# Tuning a minibinder against a VOC family protein

Target, a VOC family protein from Phycisphaerae (possibly one domain of it): MKCTHIALQVRDIDRTIAFYERYCGMRVIHERKDAFRVVWLGWGEDPPRFALVLLGKDYQENRPPEYQHIGLAVDSRAEVDEIAARARSHGLEVIWPPQDAGPIVGYFCGLRDPDGNMIEFSYGQRLG

Starting minibinder, 64 residues: SIPEDERKLAELQREQQALERAYEEAERSGAPESRLSSLRGDLHFNAWEQANYQARIRRARAAQ

This is the structural model for those sequences.
Amino acid sequence: MKCTHIALQVRDIDRTIAFYERYCGMRVIHERKDAFRVVWLGWGEDPPRFALVLLGKDYQENRPPEYQHIGLAVDSRAEVDEIAARARSHGLEVIWPPQDAGPIVGYFCGLRDPDGNMIEFSYGQRLG
Amino acid sequence: SIPEDERKLAELQREQQALERAYEEAERSGAPESRLSSLRGDLHFNAWEQANYQARIRRARAAQ
């Protein structure tokens, strides 16, 4: 498995950008502004090998499924299916059931760890 | 509400199709890698949004 991205919900996206620019040498490689702001940070690789994704969505006690997650690449669709099946056999909720999101995003599922952190397992993704 | 979330999910699916078409056209026309990378980012975010709305709908139906 390889870590391809981390997505964080942050209170002040500009303060977080400044931190990672100043101390980690990262820069904004992509930005989107709809209902809330989303920023991708990287080191300028072509194509990117890792992205830190910042989401300007407010914290709320009763939030729906969180955007915060760690993304891990796996070697096959069968591995995505096996991870989800194993989680279900252990009584874990599979927050994101295995699904095909097209040729760029690929095939993925998502689990919560014991502390509620979201972990995405994906096959065939092309990192943005 | 479930009907609102279903409408949003349908909008995200349409956006996905539009983004996929934009990516194919940008690739065909030799657009810069920065443009392709941005479109890939948009597709990833769209996929997370769809997965989250599906989970919201599933949870709301289970609570009825």

The target site combined strand residues, including His30, Arg32, Trp40 and Glu120, with loops carrying Tyr67, Trp96, Ile104, Val105 and Gln125 to Gly128. The binder met it mainly through helix 2, with helix 1 contributing positions 15 to 27. Every replacement below was made in the binder, on the best design so far, called the current lead. However plausible they look, all structures and binding effects here were computed, not measured.

## 1. Trp48Arg/Glu49Met

The Trp48Arg/Glu49Met candidate seemed, in prediction, to bind more strongly than the starting design, and became the current lead. Binder Trp48 had hydrogen-bonded to target Glu120; arginine formed a salt bridge there while still lying against target Trp96. Binder Met49 traded glutamate's contact with target Tyr67 for Phe36 and Pro65. Charge pairing and nonpolar packing may both have helped.

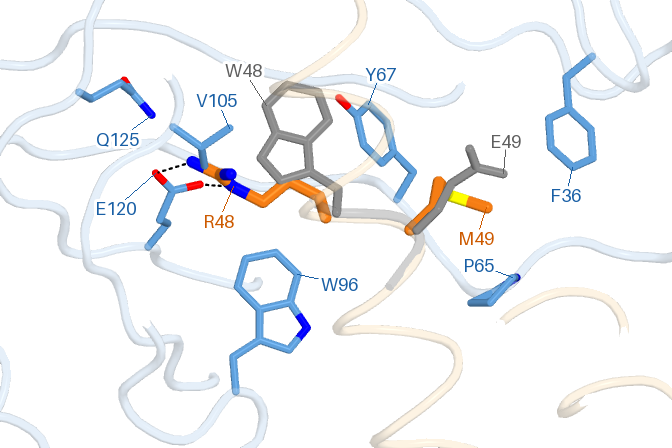
Trp48Arg/Glu49Met near target Phe36, Pro65, Trp96 and Glu120, with old side chains gray, new ones orange and target residues blue. These views use one predicted model apiece and draw its polar contacts as dashes; some don't hold up in repeat predictions, and the text doesn't count them.

## 2. Gln16Phe/Gly41Ser/Asp42Glu/Asn52Ser

After Gln16Phe/Gly41Ser/Asp42Glu/Asn52Ser, the binder was predicted to hold on more tightly, and this candidate took the lead. Binder Phe16 reached target Val105, and Ser41 settled against target His30 and Trp40. The longer binder Glu42 kept aspartate's bonds to target His30 and Arg32 and added packing on His30. These gains apparently outweighed the hydrogen bonds to target Glu66 and Trp96 lost at position 52.

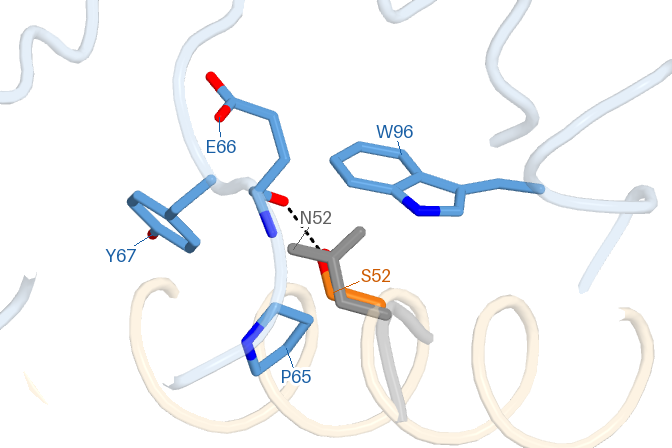
Asn52Ser beside target Pro65, Glu66, Tyr67 and Trp96.

## 3. Phe16Leu/Ser41Val

Predicted affinity went down with Phe16Leu/Ser41Val, so the current lead stayed. Binder Leu16 lost the phenyl ring's contact with target Val105, perhaps for lack of reach. Binder Val41 still touched target His30 and Trp40, but lacked serine's hydroxyl.

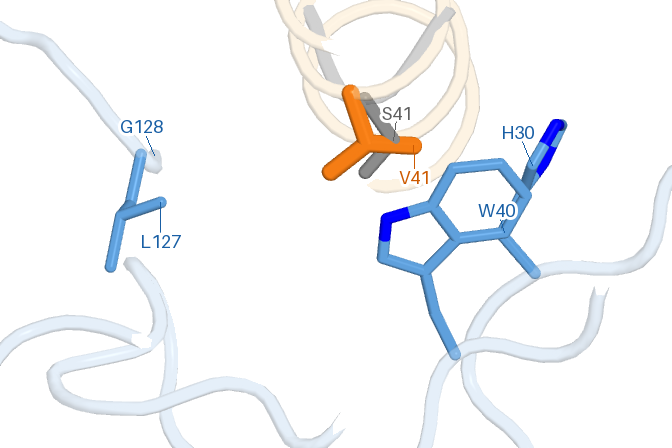
Ser41Val beside target His30, Trp40, Leu127 and Gly128.

## 4. Arg40His/His44Tyr

Within the binder, Arg40His/His44Tyr sharply decreased computed affinity and was dropped. Both new residues gave up hydrogen bonds to the backbone of target Arg126 and Leu127. Binder His40 bonded instead to the target's Ile104 backbone, and Tyr44 to its His69 and Glu120. The whole binder shifted, suggesting that the new bonds came at the expense of overall fit.

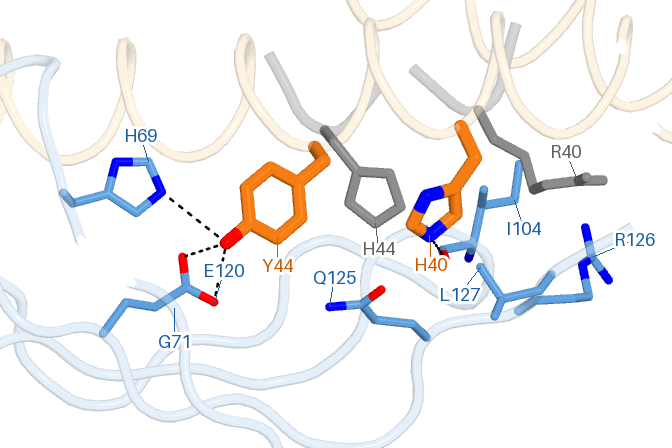
Arg40His/His44Tyr among target His69, Ile104, Glu120, Arg126 and Leu127.

## 5. Ser38Phe/Glu42Ser/Ala47Arg/Ala51Leu

The Ser38Phe/Glu42Ser/Ala47Arg/Ala51Leu candidate appeared in the model to bind far less strongly than the current lead, and could not be placed reliably. Binder Ser38 and Glu42 had hydrogen-bonded to target His30. Binder Ala47 had rested on target Val105, and Ala51 on Trp96 and Phe108, where larger side chains may not have fitted.

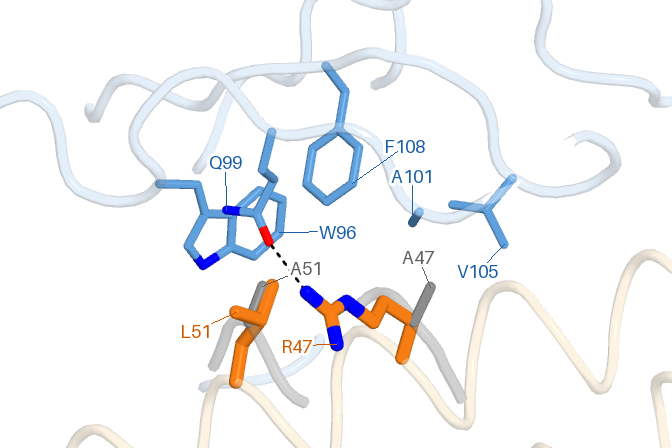
Ala47Arg/Ala51Leu near target Trp96, Val105 and Phe108.

## 6. Glu33Phe/Arg40His/Met49Tyr/Arg59Phe

With Glu33Phe/Arg40His/Met49Tyr/Arg59Phe, the modelled hold was much looser than the current lead's. The phenylalanines removed like-charge pairings with target Asp46 and Arg112. However, binder His40 again lost the bond to the target's Leu127 backbone, Tyr49 lost target Tyr59, and binder Ser41 and Glu42 slipped off target His30. These losses probably outweighed any electrostatic relief.

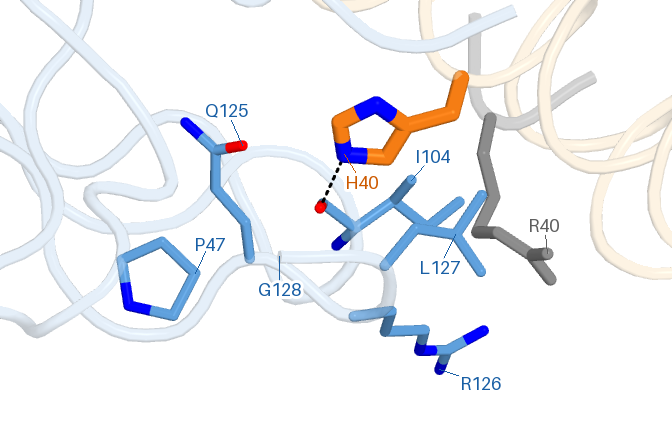
Arg40His beside target Ile104, Arg126 and Leu127.

## 7. Glu33Gln/Ser52Thr

Glu33Gln/Ser52Thr brought a large fall in predicted affinity and was discarded. Binder Gln33 no longer touched target Asp46, ending a like-charge contact, while Thr52 leaned on target Glu66. Binder Arg56 also gained a salt bridge to that glutamate. These contacts did not explain the loss.

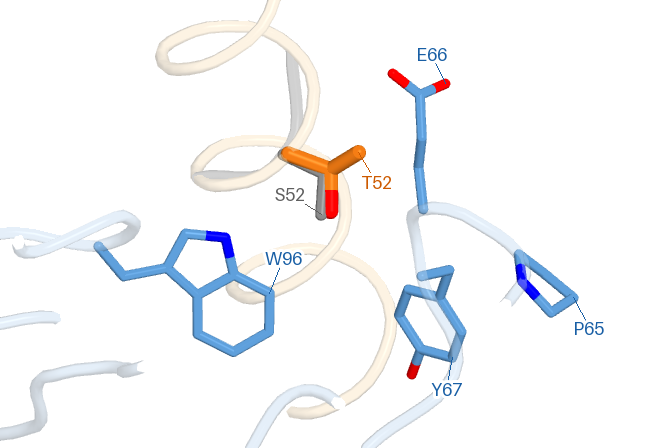
Ser52Thr beside target Glu66, Tyr67 and Trp96.

## 8. Ser52Asp/Tyr53Ser

The Ser52Asp/Tyr53Ser replacements lowered expected affinity, leaving the current lead in place. Binder Asp52 hydrogen-bonded to target Trp96 but put a negative charge near target Glu66. Binder Ser53 lost the ring that had covered target Pro64. Either could have been costly, as could the lost bond from binder Ser38 to target His30.

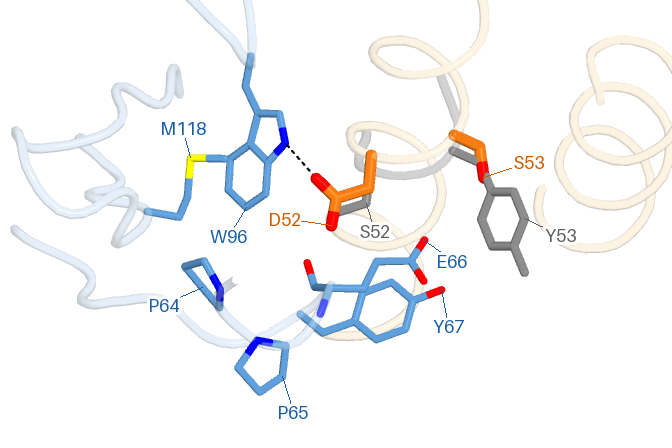
Ser52Asp/Tyr53Ser near target Pro64, Glu66 and Trp96.

## 9. Ser41His/Glu42Trp/Phe45Gly/Tyr53Ile

Modelling suggested that Ser41His/Glu42Trp/Phe45Gly/Tyr53Ile bound less strongly than the current lead. None of the new residues kept a lasting target contact. Binder Phe45 had nestled among target Arg32, Phe36, Val38, Trp40 and Tyr67, a largely nonpolar patch that glycine could not fill. The salt bridge from position 42 to target Arg32 also disappeared.

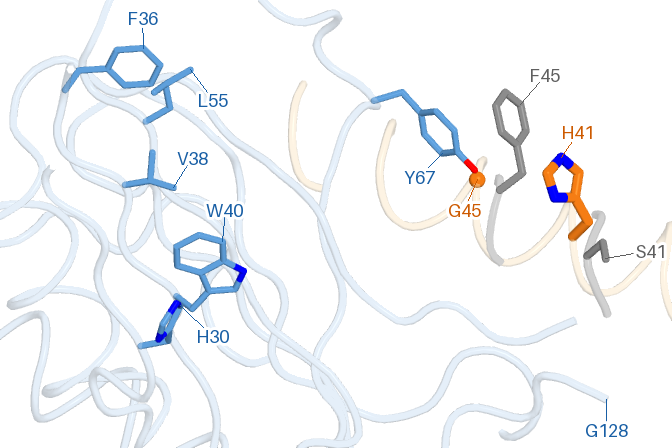
Phe45Gly/Ser41His near target His30, Phe36, Val38, Trp40 and Tyr67.

## 10. Glu27Leu/Glu42Arg

After Glu27Leu/Glu42Arg, the binder was expected to hold the target more loosely than the current lead did. Binder Glu27 had only grazed target Arg126, and leucine made no stable contact. Charge reversal at position 42 was the likelier cause: it erased the bonds to target His30 and Arg32, and the latter would tend to repel another arginine.

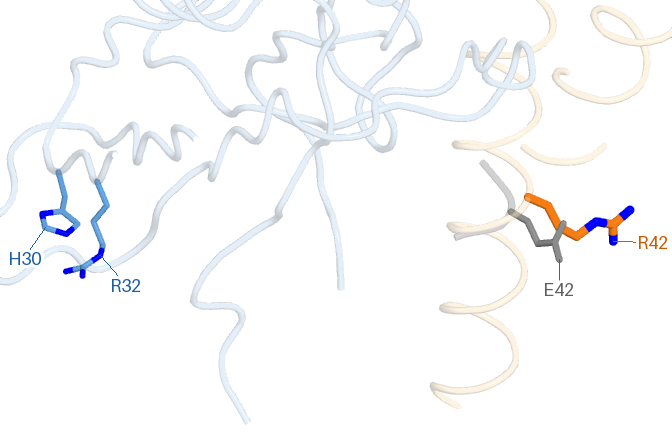
Glu42Arg beside target His30 and Arg32.

## 11. His44Arg/Ser52Asp

Computed affinity dropped steeply with His44Arg/Ser52Asp, and the current lead was kept. Binder Arg44 preserved histidine's contacts and added a bond to the target's Leu127 backbone, while Asp52 bonded to target Trp96. Elsewhere, binder Tyr23 lost its bond to target Arg126, and Arg48 left target Tyr67. The contacts gave no clear reason for so large a drop.

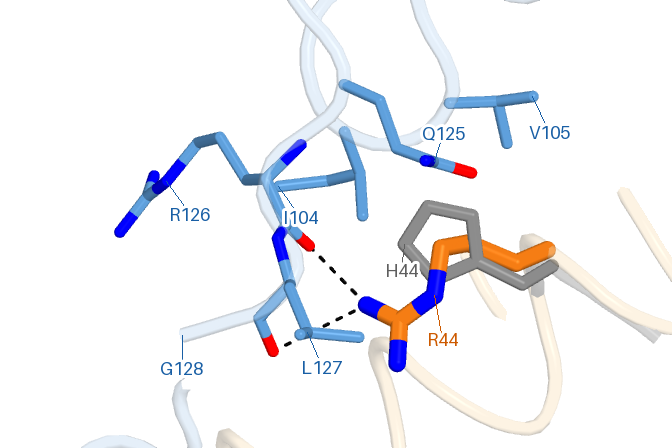
His44Arg beside target Val105, Gln125, Arg126 and Leu127.

## 12. Met49Trp/Ala55Met

The Met49Trp/Ala55Met change greatly reduced predicted affinity relative to the current lead and left the binder's position uncertain. In the current lead, flexible Met49 lay against target Tyr59 and Tyr67, and Ala55 just brushed target Ile95 and Trp96. Enlarging both may have crowded this end of helix 2.

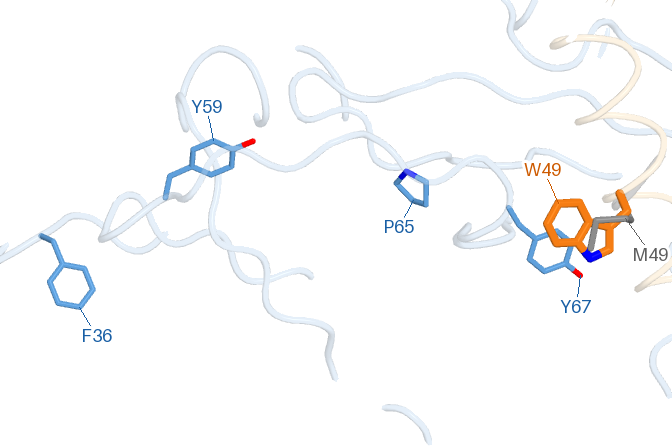
Met49Trp near target Phe36, Tyr59, Pro65 and Tyr67.

## 13. Arg48Leu/Ala51Phe

The Arg48Leu/Ala51Phe candidate was predicted to bind much more weakly than the current lead, with no dependable model of the complex. Leucine could not replace the binder's salt bridge to target Glu120. Phenylalanine also added bulk where binder Ala51 already touched target Trp96 and Phe108, so a clash was plausible.

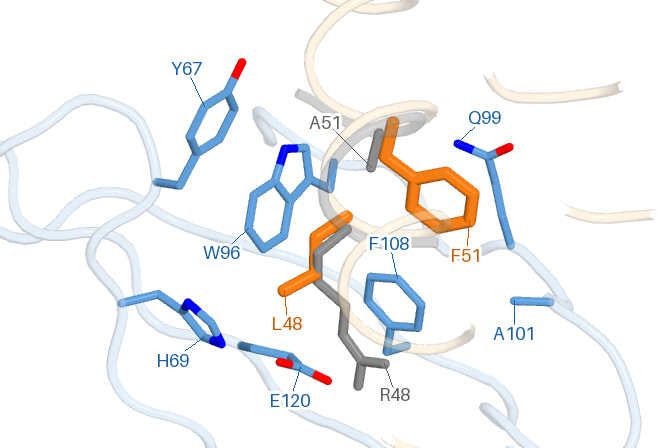
Arg48Leu/Ala51Phe near target Trp96, Phe108 and Glu120.

## 14. Phe16Ile/Met49Gln

After Phe16Ile/Met49Gln, the computed grip was far looser than the current lead's. Like leucine earlier, binder Ile16 missed target Val105. The more polar Gln49 kept target Tyr67 but lost Tyr59. Binder Ser38 also lost its bond to target His30, and Glu42 its salt bridge to Arg32, suggesting that the disturbance spread along the helix.

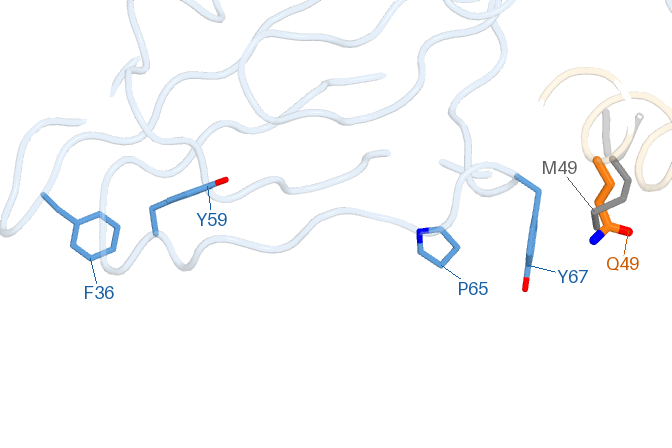
Met49Gln near target Phe36, Tyr59, Pro65 and Tyr67.

## 15. Tyr23Asp/His44Tyr

Tyr23Asp/His44Tyr moved predicted affinity downward and was set aside. Binder Asp23 still touched target Ile104 but lost tyrosine's hydrogen bond to Arg126. This time binder Tyr44 spread across the target's terminal loop and bonded to the Arg126 and Leu127 backbone. Binder Arg40 lost its own bond to target Leu127, so the larger ring may simply have displaced a neighbor.

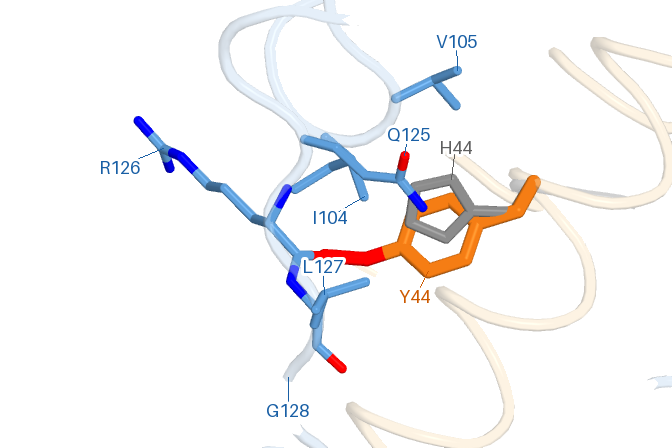
His44Tyr beside target Ile104, Gln125, Arg126 and Leu127.

## 16. Glu33Trp/Ser41Ala/Ala47Met/Arg48Ala

Together, Glu33Trp/Ser41Ala/Ala47Met/Arg48Ala cut modelled affinity far below the current lead's, and no trustworthy arrangement emerged. The replacements removed the charge paired with target Glu120 and the hydroxyl near target His30, while adding bulk beside target Asp46 and Val105. Their individual costs could not be separated.

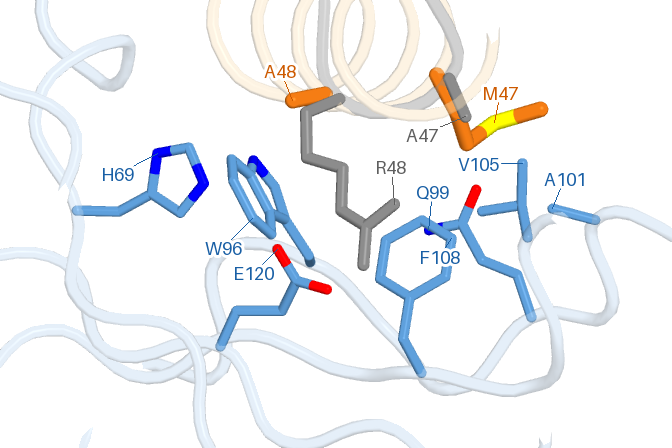
Arg48Ala/Ala47Met near target Trp96, Val105, Phe108 and Glu120.

## 17. Arg35Leu/His44Asn

By prediction, Arg35Leu/His44Asn bound far more strongly than the current lead and replaced it. Binder Asn44 retained histidine's packing on target Val105 and Gln125 and its bond to the Arg126 backbone, and added a hydrogen bond to Gln125. A compact amide may suit this loop better than tyrosine or arginine. Position 35 had no lasting target contact before or after, though an indirect contribution from leucine remained possible.

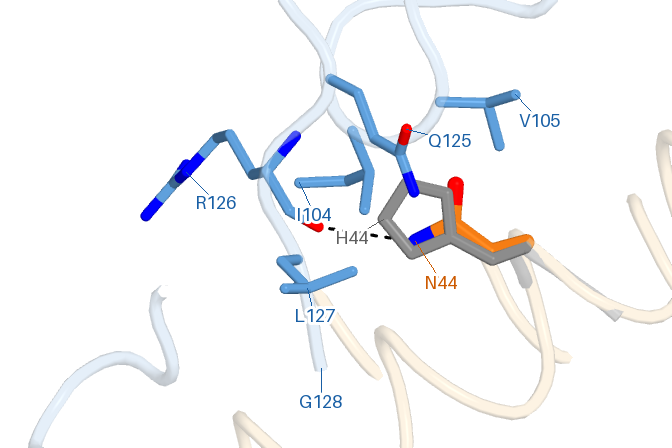
His44Asn beside target Val105, Gln125 and Arg126.

## 18. Glu33His/Leu43Trp

With Glu33His/Leu43Trp, the binder was predicted to hold on much more loosely than the current lead, and its placement became unreliable. Binder Leu43 had rested on target Ile104, where an indole may have been too large. Histidine removed the like charge beside target Asp46, but its own effect was unknown.

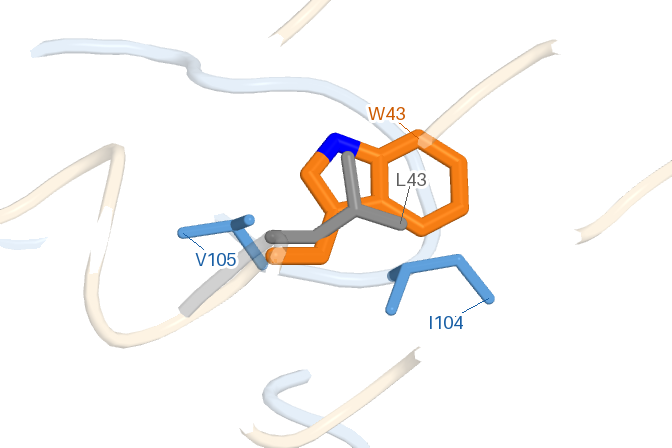
Leu43Trp beside target Ile104 and Val105.

## 19. Tyr23Leu/Glu42Lys/Leu43Met/Arg48Tyr

Expected affinity fell heavily with Tyr23Leu/Glu42Lys/Leu43Met/Arg48Tyr, which gave no convincing complex and was rejected. Binder Lys42 and Tyr48 could not keep the salt bridges to target Arg32 and Glu120, and Leu23 lacked a hydroxyl for target Arg126. These losses probably mattered more than the conservative Leu43Met beside target Ile104.

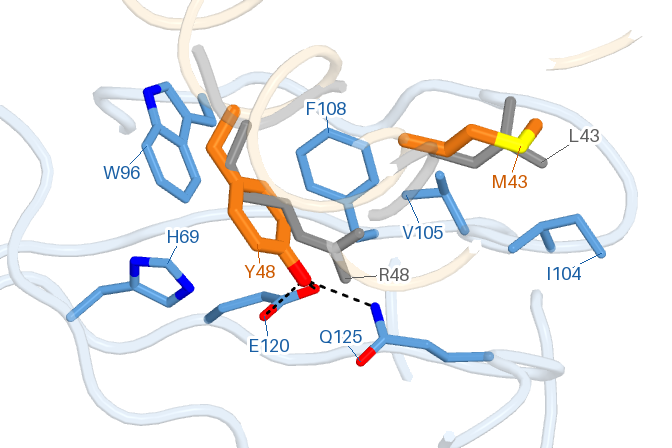
Arg48Tyr/Leu43Met near target Trp96, Ile104, Phe108 and Glu120.

## What the predictions favor

Candidate 17 was the best overall, with a confidently modelled interface and far stronger predicted binding than the start. It carried Gln16Phe/Arg35Leu/Gly41Ser/Asp42Glu/His44Asn/Trp48Arg/Glu49Met/Asn52Ser.

Final sequence: SIPEDERKLAELQREFQALERAYEEAERSGAPESLLSSLRSELNFNARMQASYQARIRRARAAQ

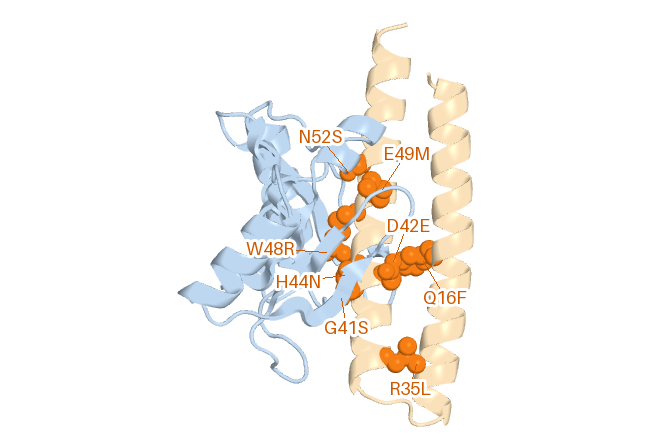
The final complex, with the target pale blue, the binder pale orange and side chains that differ from the start as orange spheres.

Because replacements always came in groups, each preference was an inference. The predictions favored binder Glu42 opposite target His30 and Arg32, and binder Arg48 opposite target Glu120. They favored small polar residues at binder positions 38, 41, 44 and 52: serines against target His30 and Trp96, and asparagine against Gln125. Binder Tyr23 and Arg40 bonded to the same terminal loop as that asparagine.

For packing, the preferred design placed Phe45 in the patch around target Phe36 and Trp40, Phe16 on target Val105, Leu43 on target Ile104, and Met49 on target Pro65 and Tyr67.

The predictions argued against a positive charge at binder position 42, a neutral replacement for Arg48, and added bulk at 43, 44, 47 or 51. Removing the like-charge contact between binder Glu33 and target Asp46 never came with an improvement, and extra contacts did not ensure one when existing bonds were lost.